# Fitting an antibody Fv to a 4Fe-4S ferredoxin

How can a binder grip a surface where flexible, positively charged arginines and lysines sit among leucines and exposed loop backbone? Burying a charge or a polar group costs favorable interactions with water, which the binder must repay. This site on a 4Fe-4S ferredoxin from Actinomycetes poses that problem.

Target sequence: MSRPRSTPSECTSKSPAGTAIPLIDRNRCEGKEDCMVVCPYDVFEIRRLTEEEREGMSLLGTLKSWAHGYRQAVVVRPADCHACGLCVKACPENAIKLQRSDRPAEAG

Starting Fv: VH: QVQLQQSGTELKKPGASVKISCKATGYTFTDYYMEWIKQRPGHGLEWIGEINPGNGNINYNENFKGKATFTANTSSNTVYMQLSSLTSEDSAVYYCARELHLTEIAYWGQGTLVTVSA VL: DIVMTQSQKFMSTSVGDRVSVTCKASQNVNYLLAWYQEKPGQSPKTLIYSVDNRHSGVPDRFTGSASGTDFTLTITNVQSEDLAEYFCQQALDLPATFGGGTKLEIK

All structures and binding outcomes here are computed, not measured. Binder residues carry HC (heavy chain) or LC (light chain), and unprefixed residues belong to the target. Numbering is sequential along each chain. Each step changes the parent sequence, meaning the best design so far.

## Step 1: HC E99Y + L100Y

Problem: Does HC E99Y + L100Y leave predicted binding better or worse?

Solution: Far worse. In the parent sequence's CDR-H3, HC Glu99 forms salt bridges with Arg100 and Arg103, while the HC Leu100 backbone hydrogen-bonds to Arg103. The variant has no reliable pose. Lost charge or added bulk could be responsible.

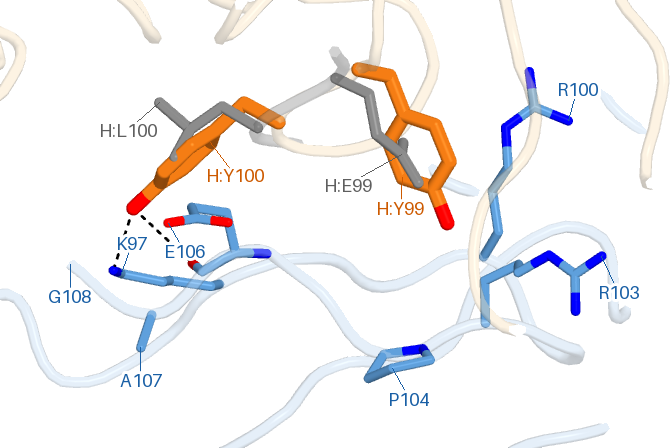
HC E99Y + L100Y near Lys97, Arg100 and Arg103, with old side chains gray, new ones orange and target residues blue. In every panel, a dashed line is a polar contact in that particular model; only those that persist from model to model count as bonds in the text.

## Step 2: HC T103D + LC Y31E + L32Q

Problem: Is the HC T103D + LC Y31E + L32Q version a better predicted binder?

Solution: No, it is much poorer. Originally HC Thr103 grazes Arg100, LC Tyr31 rests against Lys89, and LC Leu32 covers Gly85 and Leu98. The variant cannot be placed confidently, suggesting that extra acids do not make up for lost packing here.

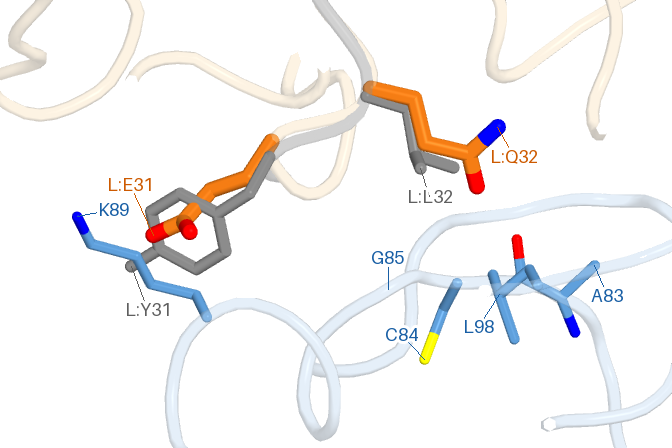
LC Y31E + L32Q overlaid on the parent pose, near Gly85, Lys89 and Leu98.

## Step 3: HC E99D

Problem: What does HC E99D do to the modelled strength of the complex?

Solution: It weakens it, and the pose becomes uncertain. Aspartate keeps the charge but is one methylene shorter, so in these particular surroundings it may reach Arg100 and Arg103 less easily.

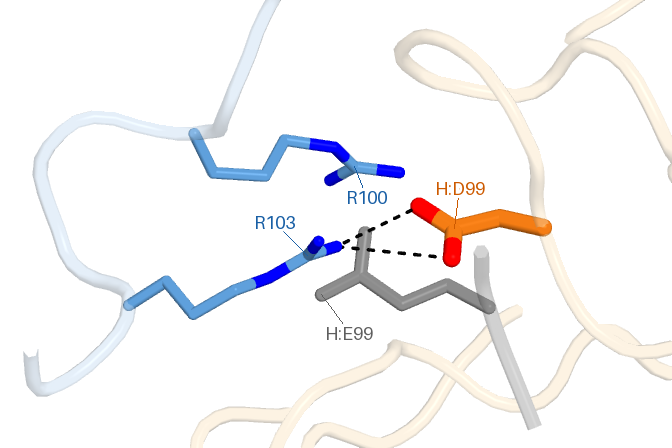
HC E99D beside Arg100 and Arg103.

## Step 4: HC Y33L + L100I + LC S50N

Problem: What does HC Y33L + L100I + LC S50N do to predicted affinity?

Solution: It leaves it about unchanged, although the pose shifts. HC Leu33 loses the tyrosine's contacts with Arg100 and Asp102, HC Ile100 only skims Lys97 instead of bonding to Arg103, and HC Glu35 loses its bridge to Arg100.

Where LC Ser50 brushes Val88, however, LC Asn50 hydrogen-bonds to the Gly85 backbone and lies against Val88 and Lys89. HC Leu102 also gains a backbone bond with Leu98. Gains and losses apparently cancel, and the parent sequence stays.

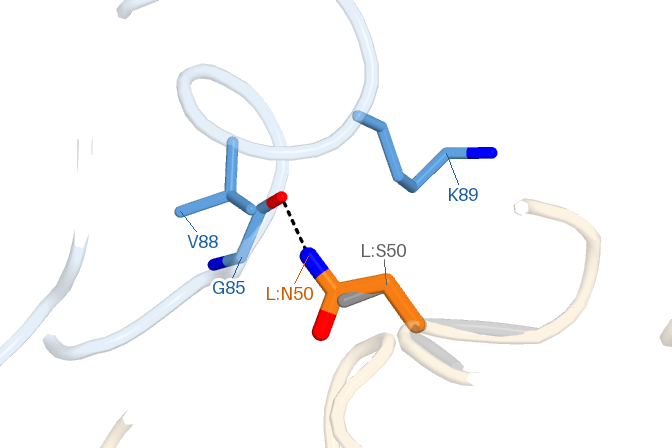
LC S50N near Gly85, Val88 and Lys89, with the old binder laid onto the new pose.

## Step 5: HC Y33F + LC L32Y

Problem: Is binding expected to be better or worse with HC Y33F + LC L32Y?

Solution: Far worse, with no dependable pose. HC Phe33 lacks the hydroxyl that can bond to Asp102, and LC Tyr32 may crowd Gly85 and Leu98. Step 4 tolerates losing HC Tyr33, so the missing hydroxyl need not be the cause.

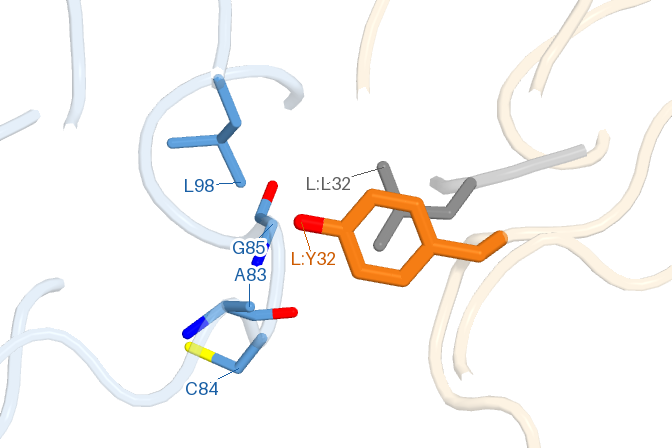
LC L32Y near Cys84, Gly85 and Leu98.

## Step 6: LC N28L

Problem: Does LC N28L make a better predicted binder than the parent sequence?

Solution: No, a far poorer one. LC Asn28 in CDR-L1 touches Thr12 and hydrogen-bonds to it through its own backbone. Leucine could in principle do both, so these contacts do not explain why the variant lacks a settled pose.

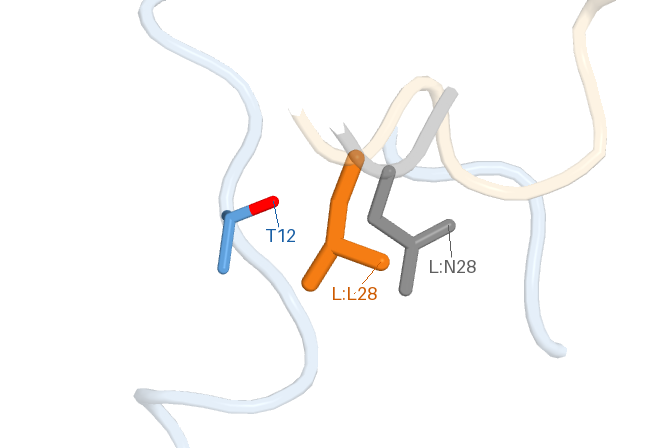
LC N28L beside Thr12.

## Step 7: LC D52E + N53D

Problem: How does LC D52E + N53D affect the computed strength of the complex?

Solution: It strengthens it greatly. In CDR-L2, LC Asp52's salt bridge with Lys89 disappears, and LC Glu52 merely brushes Asn94. LC Asp53, replacing an asparagine that grazes Asn94, forms a bridge to Lys97. LC Tyr49 gains packing against Lys97, and LC Tyr31 against Val88. The negative charge seems better placed, though neither change is tested alone. Both enter the parent sequence.

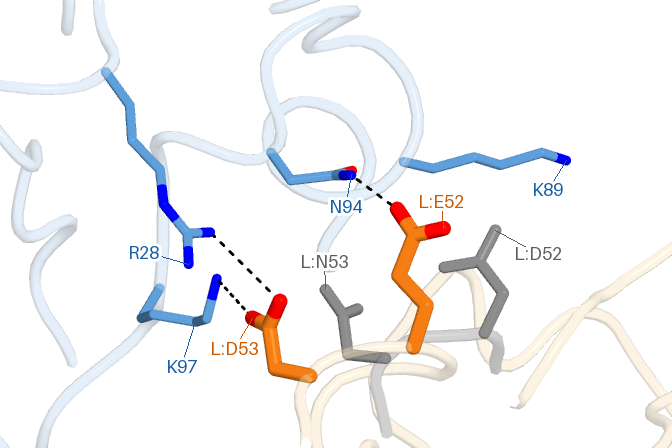
LC D52E + N53D among Arg28, Lys89, Asn94 and Lys97.

## Step 8: HC Y32F + LC E52D

Problem: What happens to predicted affinity with HC Y32F + LC E52D?

Solution: It drops sharply, and no trustworthy pose emerges. HC Tyr32, which lies against Arg103, loses its hydroxyl, while LC Glu52 near Asn94 reverts to aspartate. The known contacts do not account for so large an effect.

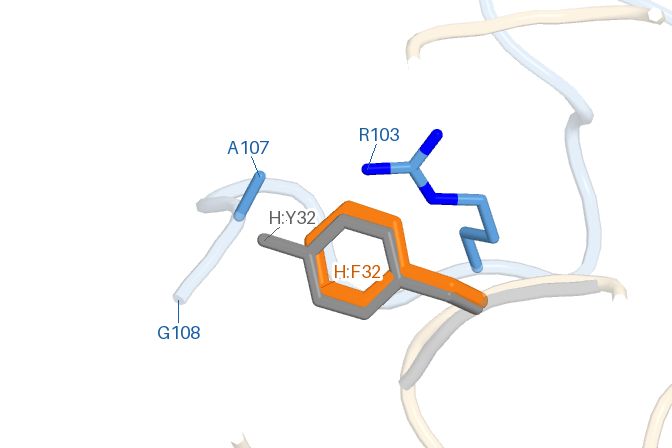
HC Y32F overlaid on the parent pose, near Arg103, Ala107 and Gly108.

## Step 9: HC Y33F + LC L92I

Problem: Does HC Y33F + LC L92I leave modelled binding better or worse?

Solution: Much worse, with an uncertain pose. The hydroxyl facing Asp102 is again removed, and isoleucine branches closer to the backbone where LC Leu92 meets Ser13 and Cys84. Either change could disturb the fit.

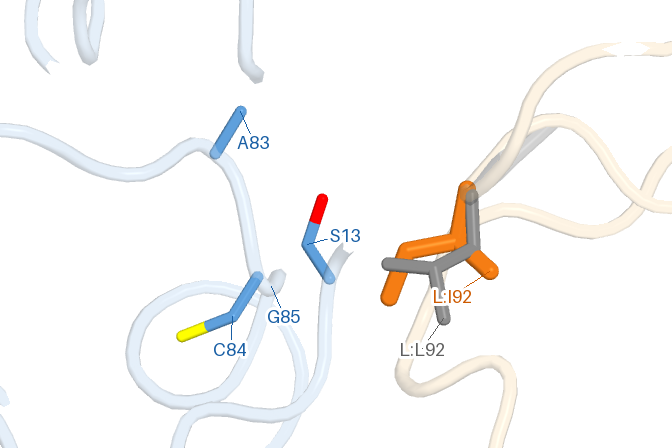
LC L92I overlaid on the parent pose, near Ser13 and Cys84.

## Step 10: HC N55T + N57Y

Problem: Is the HC N55T + N57Y version expected to be the better binder?

Solution: No, it is far poorer. In CDR-H2, HC Asn55 hydrogen-bonds to Asp102, which HC Asn57 only just reaches. A shorter donor and a bulky neighbor may disrupt this arrangement, but there is no reliable pose to confirm it.

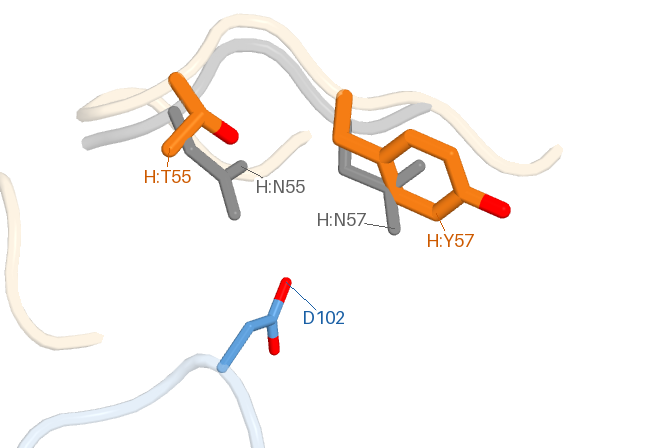
HC N55T + N57Y overlaid on the parent pose, beside Asp102.

## Step 11: HC Y33R + LC L32V

Problem: What does HC Y33R + LC L32V do to the complex's predicted strength?

Solution: It weakens it severely, leaving the pose unresolved. Replacing the ring that contacts Arg100 and Asp102 with a cation may repel Arg100, while valine may be too short to cover Gly85 and Leu98.

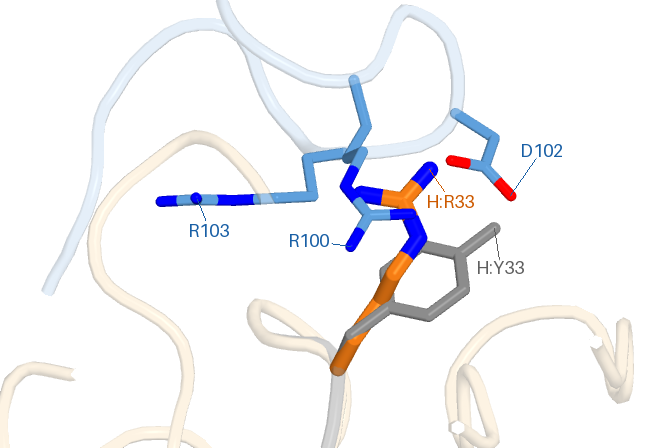
HC Y33R overlaid on the parent pose, near Arg100, Asp102 and Arg103.

## Step 12: HC H101F

Problem: What does HC H101F do to computed affinity?

Solution: It raises it. HC His101 in CDR-H3 rests against Lys97, whereas HC Phe101 also reaches Leu98. The nonpolar ring probably suits the leucine and the lysine's hydrocarbon stem better. This change joins the parent sequence.

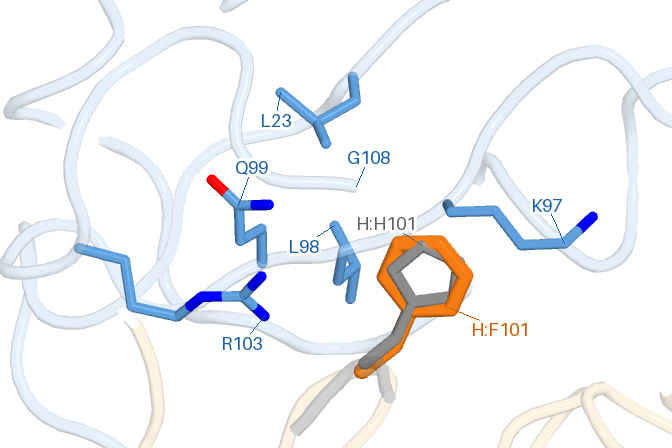
HC H101F near Leu23, Lys97 and Leu98.

## Step 13: LC N28A + N30G

Problem: Is predicted binding better or worse after LC N28A + N30G?

Solution: Far worse, and the variant has no convincing placement. In the parent sequence, the LC Asn28 backbone bonds to Thr12, while LC Asn30 bonds to the Cys84 backbone and nestles against Gly85, Leu86 and Lys89. Trimming both side chains probably sacrifices contacts and loosens the loop.

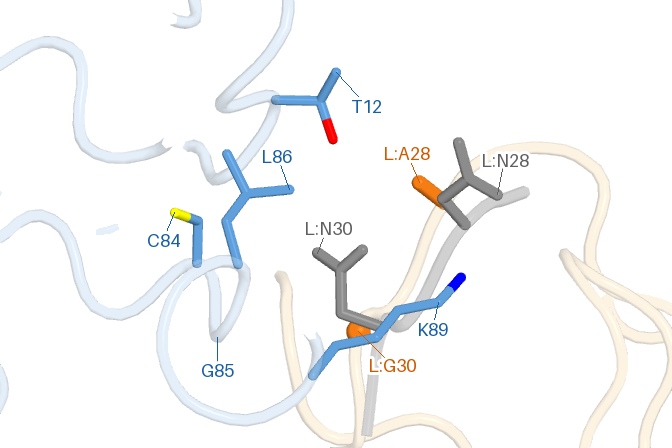
LC N28A + N30G near Thr12, Cys84, Gly85, Leu86 and Lys89.

## Step 14: HC D31Q + LC N30V

Problem: Does HC D31Q + LC N30V give a better modelled binder?

Solution: No, a much poorer one. LC Val30 still touches Gly85 and Lys89 but loses Leu86 and the Cys84 hydrogen bond, which its side chain cannot make. HC Gln31 keeps the Pro104 contact but loses the backbone bond to Arg103, and HC Glu99 stops packing against that arginine. Losses on either chain may contribute.

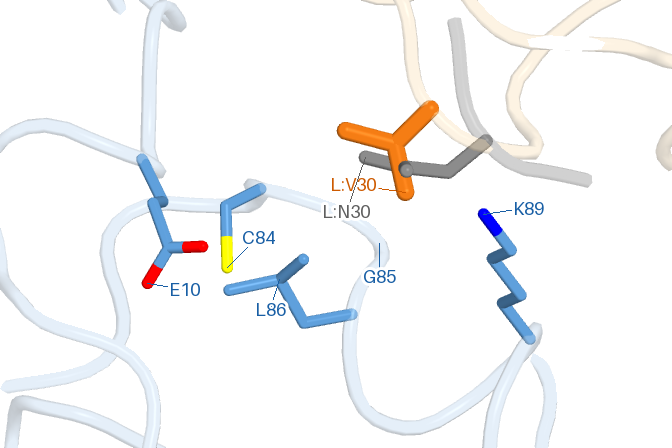
LC N30V near Cys84, Gly85, Leu86 and Lys89.

## Step 15: HC Y32W + E99D + LC E52L

Problem: How does HC Y32W + E99D + LC E52L alter the complex's predicted strength?

Solution: It strengthens it. The larger HC Trp32 ring keeps the Arg103 contact and adds Gly108. HC Asp99 gives up packing against Arg103 but bridges both it and Arg100, so the penalty in step 3 appears to depend on context. LC Leu52 now sits against Asn94, and LC Asp53 gains a salt bridge with Arg28. All three changes are kept, though none can be credited individually.

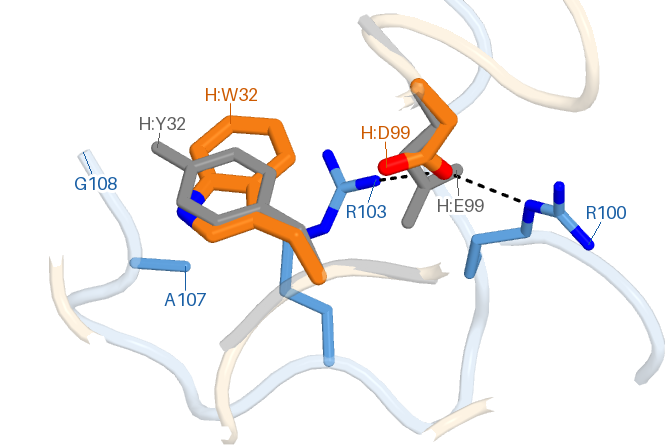
HC Y32W + E99D near Arg100, Arg103, Ala107 and Gly108.

## The resulting design

The best design carries HC Y32W + E99D + H101F and LC D52L + N53D relative to the start. It is predicted to bind far better, with a confidently modelled interface.

Final Fv: VH: QVQLQQSGTELKKPGASVKISCKATGYTFTDWYMEWIKQRPGHGLEWIGEINPGNGNINYNENFKGKATFTANTSSNTVYMQLSSLTSEDSAVYYCARDLFLTEIAYWGQGTLVTVSA VL: DIVMTQSQKFMSTSVGDRVSVTCKASQNVNYLLAWYQEKPGQSPKTLIYSVLDRHSGVPDRFTGSASGTDFTLTITNVQSEDLAEYFCQQALDLPATFGGGTKLEIK

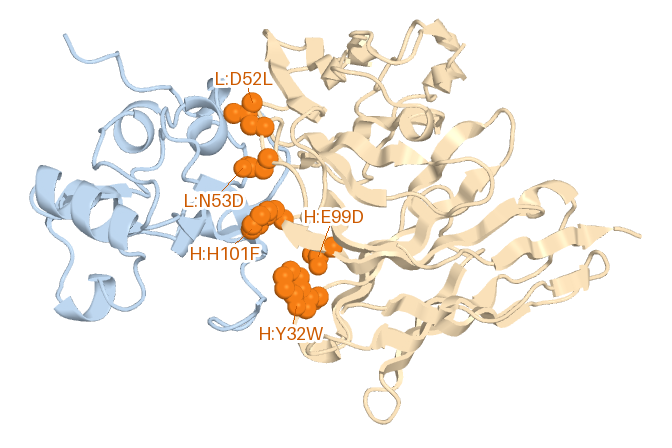
The whole final complex, with the target pale blue, the binder pale orange and side chains that differ from the start as orange spheres.

## What this target wants

The predictions favor precisely placed acids: HC Glu35, HC Glu50 and HC Asp99 around Arg100, with the last also reaching Arg103, and LC Asp53 between Arg28 and Lys97. They favor hydrogen-bond donors too, with HC Tyr33, HC Asn52 and HC Asn55 facing Asp102, and LC Asn30 facing the Cys84 backbone.

For packing, the clearest preference is a nonpolar ring at HC position 101, against Lys97 and Leu98. The favored design also has a large aromatic at HC position 32, tyrosine at LC position 31, and leucines at LC positions 32, 52 and 92.

The predictions argue against replacing LC Asn28, although its role is unclear, and against shortening HC Glu99 on its own in the starting sequence. On the weaker evidence of combined changes, they also discourage removing that acid, replacing LC Asn30 or LC Leu32, disturbing the donors around Asp102, and placing positive charge beside Arg100.